Q: The target is a Tir chaperone protein (CesT) family protein from unclassified Roseateles, and the binder is a small designed protein. The structures are models, and every verdict on binding is a prediction that rests on a score of the modelled interface, not a laboratory measurement.

Target sequence: MSDYDRLIQEFCSLAGLPDAKAIGTGSPIEVDGVTCSVTPNRQRPAEALVVYVEFGGVPSGREAEIHAELLSQNYLGSPDSGVIFGYSALTQRVICMQQLTTAELTGQRLIDVLHHIASKAEEWRRTYFLKPKEDVRPALSGSLSGGARALLGSRELGSRGA

Starting binder sequence: GIRPLTLDEAEEVLGFIELDVEFDDDDDDDDDLRAFVFRNLNGEYNVWLYRDDDPSGPRLSVPVPAPGPLTDEDRDEMRAAVRAAVAQ

Modelled complex:
């Protein structure tokens, strides 16, 4: 019995899930209204697993801003978060993925990870991680040329200074 | 809470294709099983078995890798894998 199989059996026992074999091969579960699945990592199945969490579809007409924010989160997010956003072309839905080291997990830790990411999925469904719009904008010094993305709320936008 | 998806929920979220599988034994336990091909959240196909009298969660999941669109050969391989898994 692999470490992965042992972990999934513990997880299912704690969570009250009846079929650890199905769950461990990616059969979908619902966590607080959010669809999730767990599988071994394809490249290192003895050592790592991946949690998949469906965030959902994107409203028509807002794809560019929402996808850009998710890409920004992938790029600028903490390396320690371990969370990566992807897009399923077949379902046209955003999927959140987190790779975890199997030997570092207990069944309870896996439950906690799933609840945490599911809560982020619920937040995303309400906000898409976009900031609320405000009537006041930073003063524009000419055009928006150059400058760090982190400046959108706090730094002078590019100007023809110096 | 955490729970498995029902068959109807899995269809709504993932989509599926029902897979016609004839089981060789004459035991009526196999008559209660229906096989469905789902594309999991990881992008791979799995065949999941649901019972007619308990569609609240799958009874067995059989992973069958298919790197592209499903072919008739992929479906035959899936049927063979399901038969082997049930015979155990």
């Amino acid at each position: 019995m692999s470490d992965y199989d042992r972990l999934i059996q513990e997880f299912c026992s704690l969570a009250g899930l009846p079929d650890a074999k199905a769950i461990g091969t990616g059969s979908p579960i619902e966590v607080d209204g959010v669809t999730c699945s767990v599988t071994p990592n394809r490249q290192r199945p003895a050592e790592a697993l991946v949690v998949y969490v469906e965030f959902g579809g994107v409203p028509s007409g807002r794809e560019a801003e929402i996808h850009a924010e998710l890409l920004s989160q992938n790029y600028l997010g903490s390396p320690d978060s371990g969370v990566i956003f992807g897009y399923s072309a077949l379902t046209q839905r955003v999927i959140c993925m987190q790779q975890l080291t199997t030997a570092e997990l207990t069944g309870q830790r896996l439950i906690d990870v799933l609840h945490h990411i599911a809560s982020k999925a619920e937040e995303w469904r309400r906000t898409y991680f976009l900031k609320p719009k405000e009537d006041v904008r930073p003063a524009l010094s000419g055009s928006l040329s150059g400058g760090a993305r982190a400046l959108l709320g706090s730094r002078e936008l590019g100007s023809r200074g110096a | 809470g955490i729970r498995p998806l029902t068959l109807d929920e899995a269809e709504e979220v993932l989509g599926f294709i029902e897979l016609d599988v004839e089981f060789d034994d004459d035991d009526d336990d196999d008559d209660d099983l229906r096989a469905f091909v789902f594309r999991n959240l990881n992008g791979e196909y799995n065949v999941w078995l649901y019972r007619d009298d308990d569609p609240s969660g799958p009874r067995l999941s059989v992973p069958v890798p298919a790197p592209g669109p499903l072919t008739d050969e992929d479906r035959d391989e899936m049927r063979a894998a399901v038969r082997a898994a049930v015979a155990q």

Trial 1 makes one mutation, Ser61 to Gly, in the binder's third strand. What happens?

A: Computed binding stays about the same, so the best design so far is still the starting one. Ser61 has only a marginal contact with the target's Thr25, and Gly61 has no steady contact at all. Trp48 of the binder picks up the target's Gly26. A small polar side chain that does so little is probably cheap to remove.

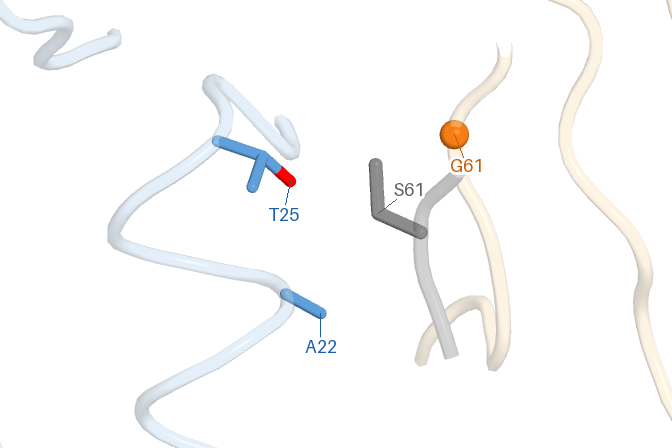
Binder mutation Ser61 to Gly near the target's Ala22 and Thr25, with the old side chain in gray, the new one in orange and the target's residues in blue. The close-ups each come from a single predicted structure, whose polar contacts are dashed; a bond that most other predictions lack is treated as absent in the text.

Q: Trial 2 goes back to the starting design and combines Gly1 to Leu, Pro4 to Val and Leu5 to Met, all in the N-terminal loop, with Glu44 to Val in strand 2. How does it do?

A: Predicted binding is weaker, and the best design so far is unchanged. Glu44 forms a salt bridge with the target's Arg42, while Val44 has no steady contact. Val4 keeps the target's Pro18 but loses Leu17. Met5 gains Thr35 yet gives up a backbone hydrogen bond with Pro28. Losing the charge pair may contribute, since valine cannot replace it, but the four mutations are not separated.

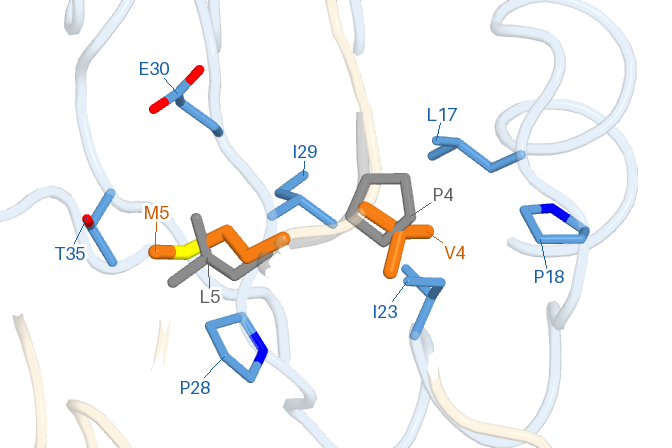
Binder mutations Leu5 to Met and Pro4 to Val beside the target's Leu17, Pro18, Ile23, Pro28, Ile29, Glu30 and Thr35.

Q: Trial 3 also starts from the best design so far. It changes Pro4 to Ile and Leu5 to Ile in the same loop, Arg39 to Glu in strand 1 and Glu44 to Asp in strand 2. What is the verdict?

A: The combination is computed to be unfavorable and is not kept. Asp44 still pairs with the target's Arg42, and Glu39 still touches Leu90 as Arg39 does. The visible losses are in the loop: Ile4 no longer meets Leu17, and Ile5 loses both its contact with Glu30 and the backbone hydrogen bond with Pro28. Those losses may matter, though the reversed charge at position 39 could also play a part.

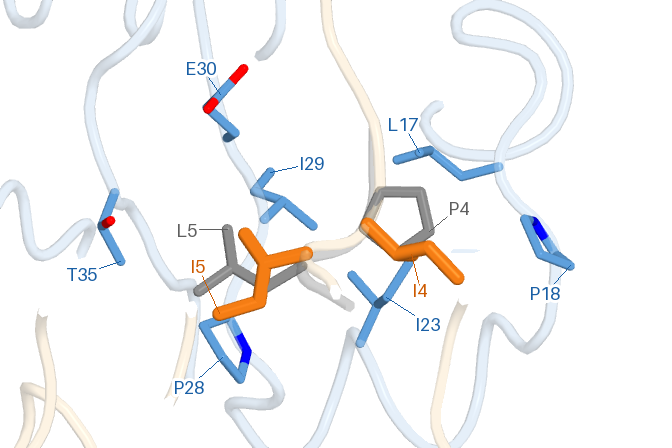
Binder mutations Leu5 to Ile and Pro4 to Ile beside the target's Leu17, Pro18, Ile23, Pro28, Ile29, Glu30 and Thr35.

Q: Trial 4 moves to the other side of the binder, with Trp48 to Glu in strand 2, Pro58 to Asp in a loop, and Arg59 to Val and Pro63 to Thr in strand 3. Does the best design so far change?

A: No, because this set is expected to reduce affinity. Trp48 lies against the target's Pro28. Glu48 gives that up for a hydrogen bond to Ser27. Asp58 loses the slight contacts Pro58 has with Asp19 and Ser27, Val59 sits more firmly against Asp19 than Arg59 does, and position 63 has no steady contact either way. Swapping a large aromatic for a charged side chain next to a proline is a plausible cause, but not an isolated one.

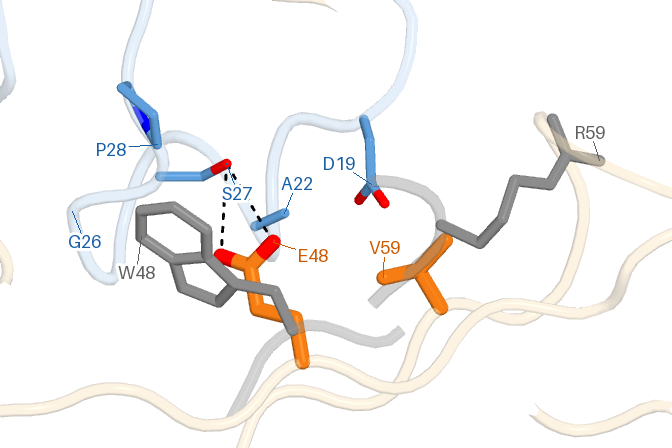
Binder mutations Arg59 to Val and Trp48 to Glu near the target's Asp19, Ala22, Gly26, Ser27 and Pro28.

Q: Trial 5 is a single mutation of the best design so far, Ile2 to Leu, in the N-terminal loop. What does it do?

A: It makes no real difference to computed binding, and Ile2 stays. Ile2 sits among the target's Ala15, Leu17, Val31, Ile111 and His115. Leu2 trades Ile111 for Phe11 and keeps the rest, while the neighboring Gly1 loses its backbone hydrogen bonds with Asp32. The two side chains are alike in size and greasiness, which probably explains why the swap is tolerated.

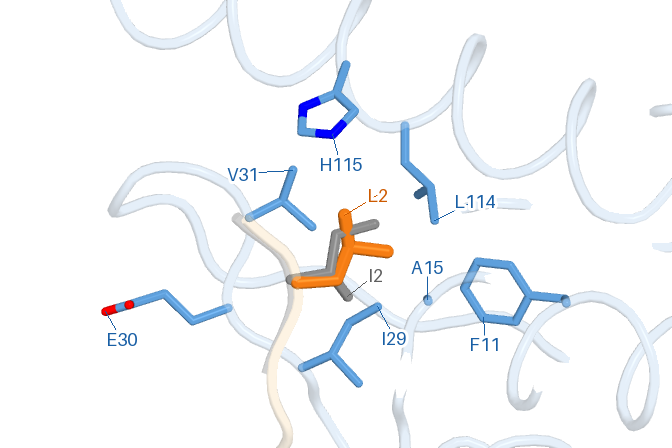
Binder mutation Ile2 to Leu among the target's Phe11, Ala15, Ile29, Glu30, Val31, Leu114 and His115.

Q: Trial 6 joins Gly1 to Ala and Leu5 to Gln in the N-terminal loop with Asn40 to His in strand 1 and Leu41 to Met in the loop after it. How does that turn out?

A: A predicted loss, so none of the four is carried forward, even though the model shows more contacts. Ala1 keeps the backbone hydrogen bonds to Asp32. Gln5 adds a hydrogen bond to Thr35 but drops Glu30. His40 hydrogen-bonds to Ser37 and to the backbone of Gly26, and Met41 reaches Ser37 and Ile95 as well as the Thr35, Cys36, Tyr52 and Glu54 that Leu41 already touches. The contacts do not explain the result.

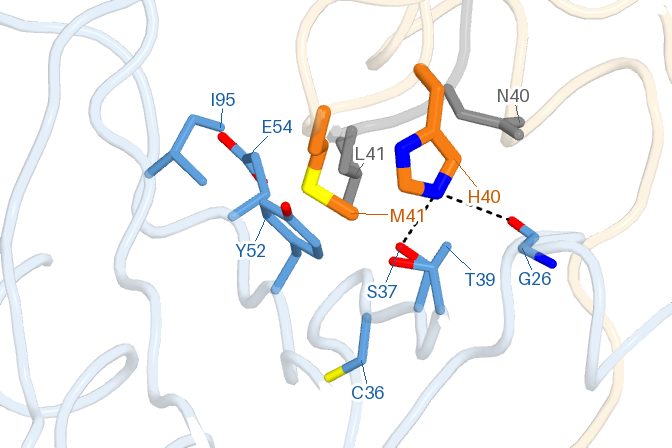
Binder mutations Leu41 to Met and Asn40 to His near the target's Gly26, Cys36, Ser37, Thr39, Tyr52, Glu54 and Ile95.

Q: Trial 7 tests Leu14 to Met alone, in helix 1 of the best design so far. Is it accepted?

A: It is not; predicted binding is weaker with Met14. Both side chains rest against the target's Pro28, and no other contact is seen to change. Methionine is more flexible than leucine, which may cost something here, but the contacts themselves leave the loss unexplained.

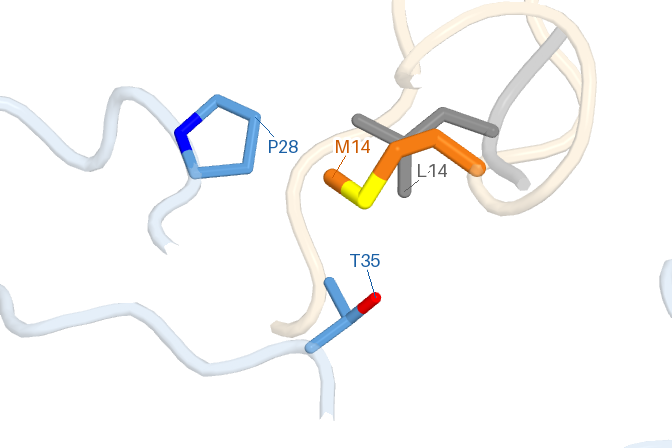
Binder mutation Leu14 to Met near the target's Pro28 and Thr35.

Q: Trial 8 puts three mutations at the N-terminus, Gly1 to Asn, Ile2 to Tyr and Arg3 to Tyr, and adds Leu60 to Glu in strand 3. What is computed?

A: Computed binding goes down by a large margin, and the best design so far stands. Arg3 forms a salt bridge with the target's Glu30; Tyr3 keeps only the backbone hydrogen bond there. Tyr2 gains Phe11, Leu114 and a hydrogen bond to the backbone of Ile111, but loses its contact with His115. Position 60 has no steady contact before or after. The missing positive charge opposite Glu30 is a likely contributor, though the four changes come together.

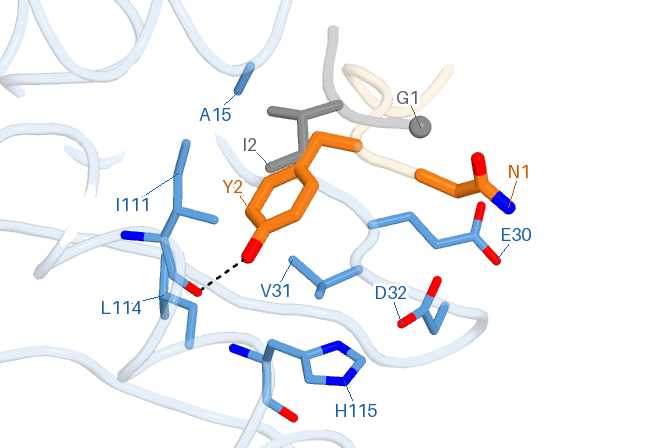
Binder mutations Ile2 to Tyr and Gly1 to Asn near the target's Ala15, Glu30, Val31, Asp32, Ile111, Leu114 and His115.

Q: Trial 9 takes the best design so far and applies Arg3 to Gln in the N-terminal loop, Arg39 to Thr in strand 1, Glu44 to Val in strand 2 and Ser61 to Gln in strand 3. What follows?

A: A large predicted loss, and the set is dropped. The modelled placement of this binder is too uncertain for its new contacts to be read. What is at stake in the old design is clear: Arg3 pairs with the target's Glu30, Glu44 pairs with Arg42, and Arg39 touches Leu90. Gln3 and Val44 carry no charge, so both salt bridges become impossible, which may be why the docking falters.

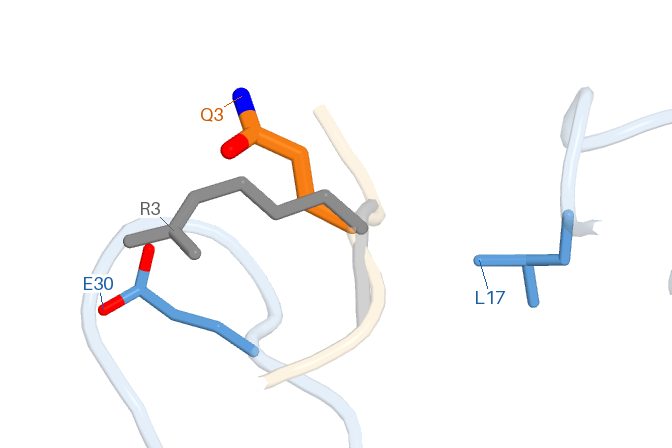
Binder mutation Arg3 to Gln near the target's Leu17 and Glu30.

Q: Trial 10 again changes the best design so far, with Gly1 to Ser and Leu5 to Tyr in the N-terminal loop, and Arg59 to Val and Ser61 to Gly in strand 3. Where does this land?

A: Predicted binding is stronger, and all four mutations enter the best design so far. Tyr5 keeps the target's Pro28, Ile29 and Glu30, and adds Thr35 through both contact and a hydrogen bond, while giving up Leu5's backbone hydrogen bond with Pro28. Ser1 keeps the hydrogen bonds to Asp32, and Val59 and Gly61 make only slight contacts. Tyrosine offers an aromatic ring and a polar group together, which may suit this mixed patch, but the trial does not single out any of the four.

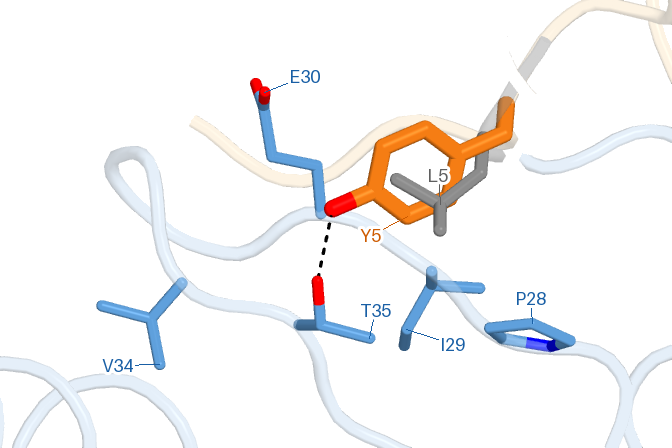
Binder mutation Leu5 to Tyr near the target's Pro28, Ile29, Glu30, Val34 and Thr35.

Q: Trial 11 builds on that design with Val13 to Lys, in helix 1. Does the charge matter?

A: Not noticeably; computed binding is about the same and Val13 is kept. Neither side chain has a steady contact with the target, which fits the flat result. Asn40 loses its contact with Gly26 and the hydrogen bond to that residue's backbone, apparently at little cost.

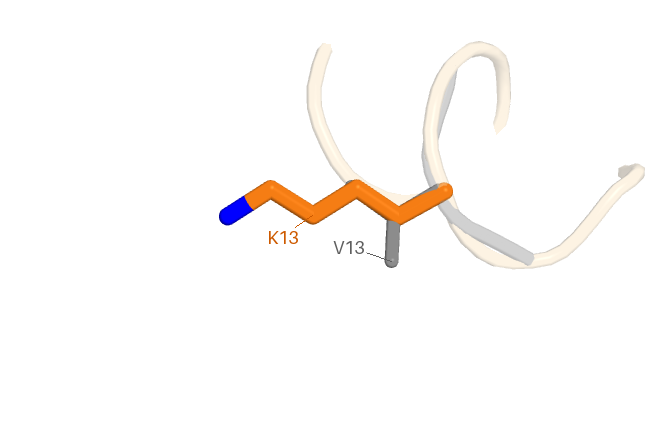
Binder mutation Val13 to Lys, with no target residue close enough to be drawn.

Q: Trial 12 changes Pro58 to Thr in the loop before strand 3 of the best design so far. What is the effect?

A: It is computed to be unfavorable, so Pro58 remains. Pro58 touches the target's Ala22, and Thr58 has no steady contact. The smaller, more polar side chain may simply give up a nonpolar contact.

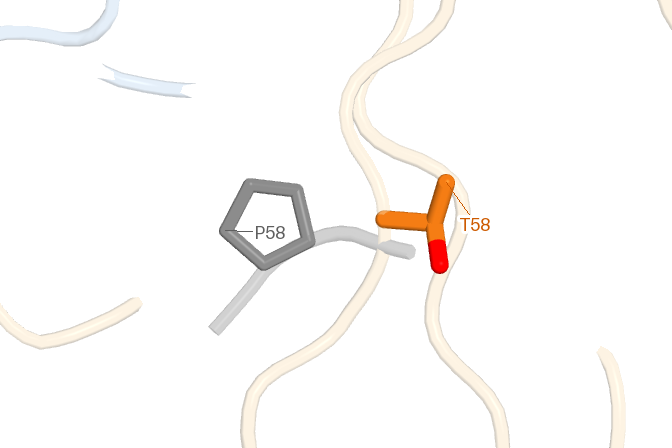
Binder mutation Pro58 to Thr, with the old binder laid onto the new pose and no target residue close enough to be drawn.

Q: Trial 13 returns to the N-terminal loop with Pro4 to Leu as the only mutation. Is proline needed there?

A: Apparently not strictly, since predicted binding is much the same, though Pro4 is retained. Pro4 touches the target's Leu17; Leu4 shifts to Pro18 and Ile23. Asn40 again loses Gly26. One nonpolar contact seems to stand in for another.

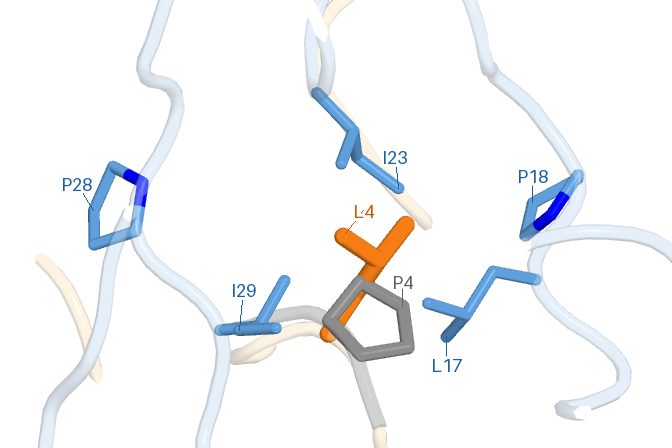
Binder mutation Pro4 to Leu near the target's Leu17, Pro18, Ile23, Pro28 and Ile29.

Q: Trial 14 revisits position 58 in the best design so far, this time with Pro58 to Met. Does a larger nonpolar side chain work?

A: It is expected to reduce affinity, and Pro58 stays. Met58 also loses Ala22, while the binder's Phe16 and Phe38 lose their contacts with the target's Pro28; Val13 gains Thr35. Being nonpolar is evidently not enough. Proline's stiffness may help hold this loop in place, an idea that also fits the result with threonine.

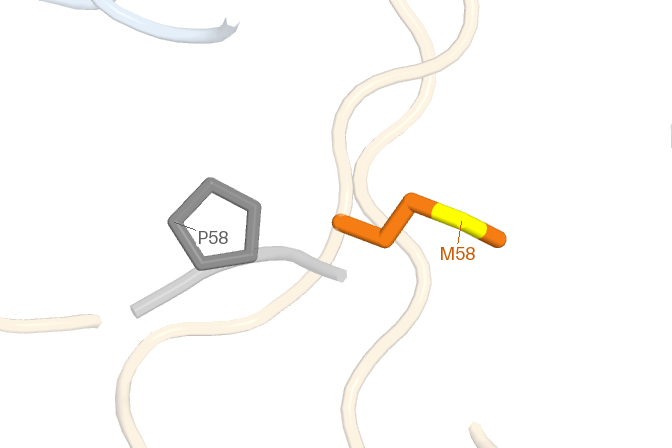
Binder mutation Pro58 to Met, with the old binder laid onto the new pose and no target residue close enough to be drawn.

Q: Trial 15 makes Asn42 to His, in the loop between the binder's first two strands. What changes?

A: There is a predicted loss, and Asn42 is kept. Both side chains touch the target's Tyr52, so the direct contact survives. Elsewhere, Phe16 loses Pro28 and Asn40 loses Gly26. Histidine's bulkier ring may disturb the fit, but the contacts give no firm explanation.

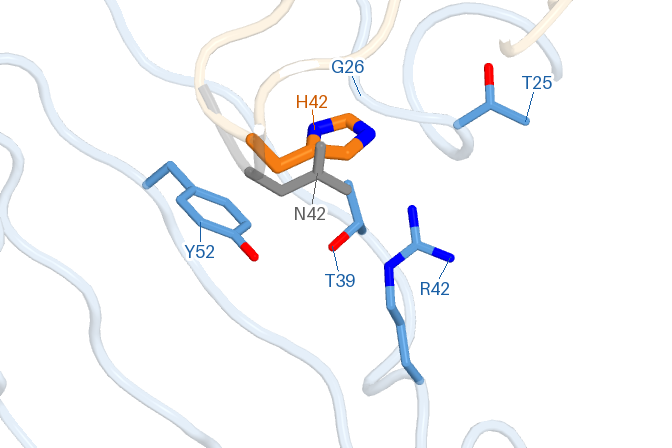
Binder mutation Asn42 to His near the target's Thr25, Gly26, Thr39, Arg42 and Tyr52.

Q: Trial 16 changes Tyr5 to Leu and leaves the rest of the best design so far alone. What does that show?

A: Computed binding goes down, so Tyr5 stays. Leu5 recovers the backbone hydrogen bond with the target's Pro28 and keeps Ile29 and Glu30, but loses Thr35 altogether. Phe16 and Phe38 also lose Pro28. This isolates position 5 and supports a real share for Tyr5 in the gain of trial 10, plausibly because leucine has no polar group to offer Thr35.

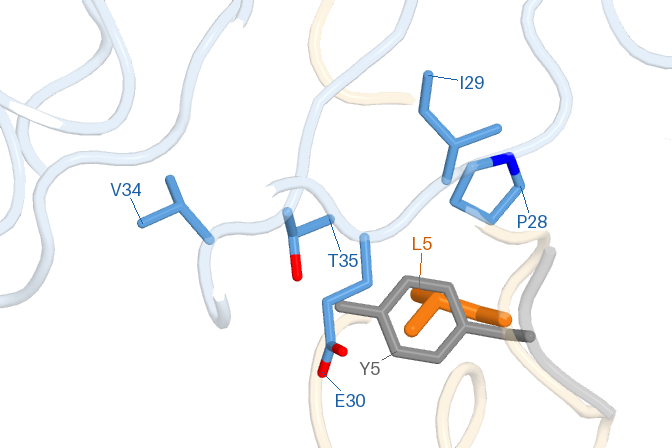
Binder mutation Tyr5 to Leu near the target's Pro28, Ile29, Glu30, Val34 and Thr35.

Q: Trial 17 is Trp48 to Phe, in strand 2. How does the smaller aromatic compare?

A: It is computed to be favorable, and Phe48 joins the best design so far. Trp48 touches the target's Ala22, Gly26, Ser27 and Pro28; Phe48 keeps all but Ala22. The binder's Pro63 gains Thr25, while Asn40 loses its contact with Gly26. Phenylalanine may fit this spot with less crowding, though the contact changes alone do not settle it.

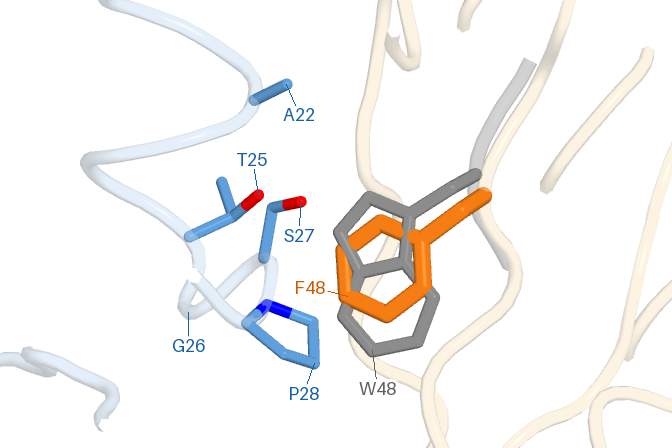
Binder mutation Trp48 to Phe near the target's Ala22, Thr25, Gly26, Ser27 and Pro28.

Q: Trial 18 repeats Tyr5 to Leu, now with Phe48 in place. Does the new background alter the answer?

A: It does not: predicted binding is weaker once more, and Tyr5 is kept. Leu5 again regains the backbone hydrogen bond with Pro28 and loses Thr35. Ile2 loses Phe11, Phe16 loses Pro28, and Asn40 loses its hydrogen bond to the backbone of Gly26. The repeat strengthens the inference that tyrosine's combination of ring and polar group suits this patch.

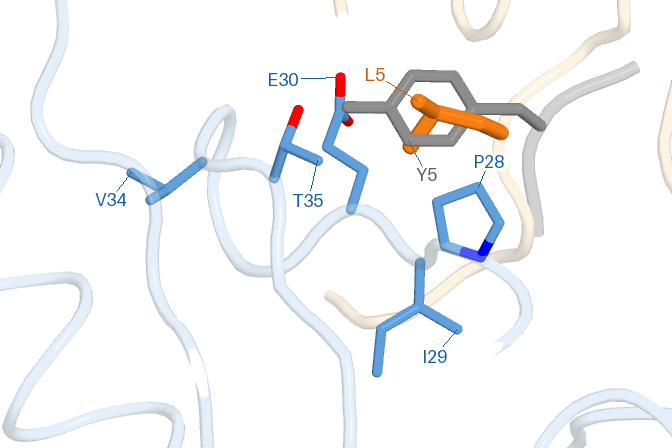
Binder mutation Tyr5 to Leu near the target's Pro28, Ile29, Glu30, Val34 and Thr35, in the design with Phe48.

Q: Which design is the overall best, and how does it differ from the start?

A: It is the design from trial 17, with Ser1, Tyr5, Phe48, Val59 and Gly61. Its predicted gain over the starting design is large.

Final binder sequence: SIRPYTLDEAEEVLGFIELDVEFDDDDDDDDDLRAFVFRNLNGEYNVFLYRDDDPSGPVLGVPVPAPGPLTDEDRDEMRAAVRAAVAQ

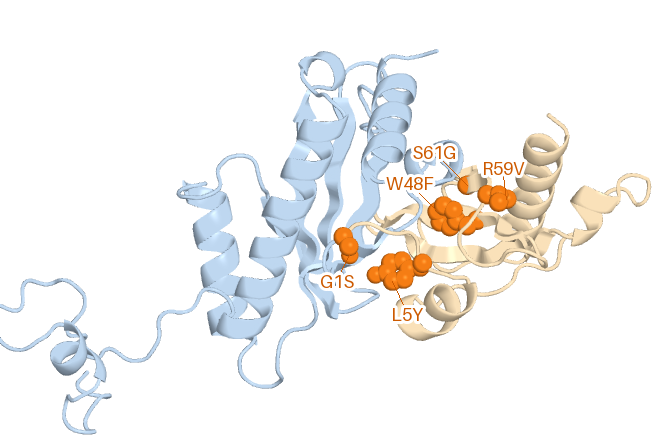
The whole final complex, with the target in pale blue, the binder in pale orange and the side chains that differ from the start as orange spheres.

Q: What, then, does this target want from a binder?

A: The predictions favor an N-terminal loop that does several jobs at once. Position 2 wants a mid-sized nonpolar side chain among the target's Phe11, Ala15, Leu17, Val31, Ile111 and His115; isoleucine and leucine score alike. Position 3 favors arginine opposite Glu30, and both sets that remove it lose heavily, though other mutations come with them. Position 4 accepts proline or leucine.

Position 5 has the clearest lesson: tyrosine beats leucine in two separate tests, touching Pro28, Ile29, Glu30 and Thr35. A hydrogen bond to Thr35 is not sufficient by itself, since glutamine makes one within a losing set.

In the strands, position 48 favors phenylalanine over tryptophan against Gly26, Ser27 and Pro28, and glutamate appears only in a losing set. Position 44 is best left acidic to pair with Arg42; valine there appears only in losing sets, and aspartate keeps the pair but is also untested alone. Leu14, Asn42 and Pro58 are best left as they are, because every single replacement tried there is predicted to weaken binding.

Positions 13 and 61 look more forgiving, and the separate effects of Ser1 and Val59 remain unknown. The main things to avoid are losing the charges that face Glu30 and Arg42, and judging a mutation by its number of contacts, since trial 6 gains several and still comes out behind.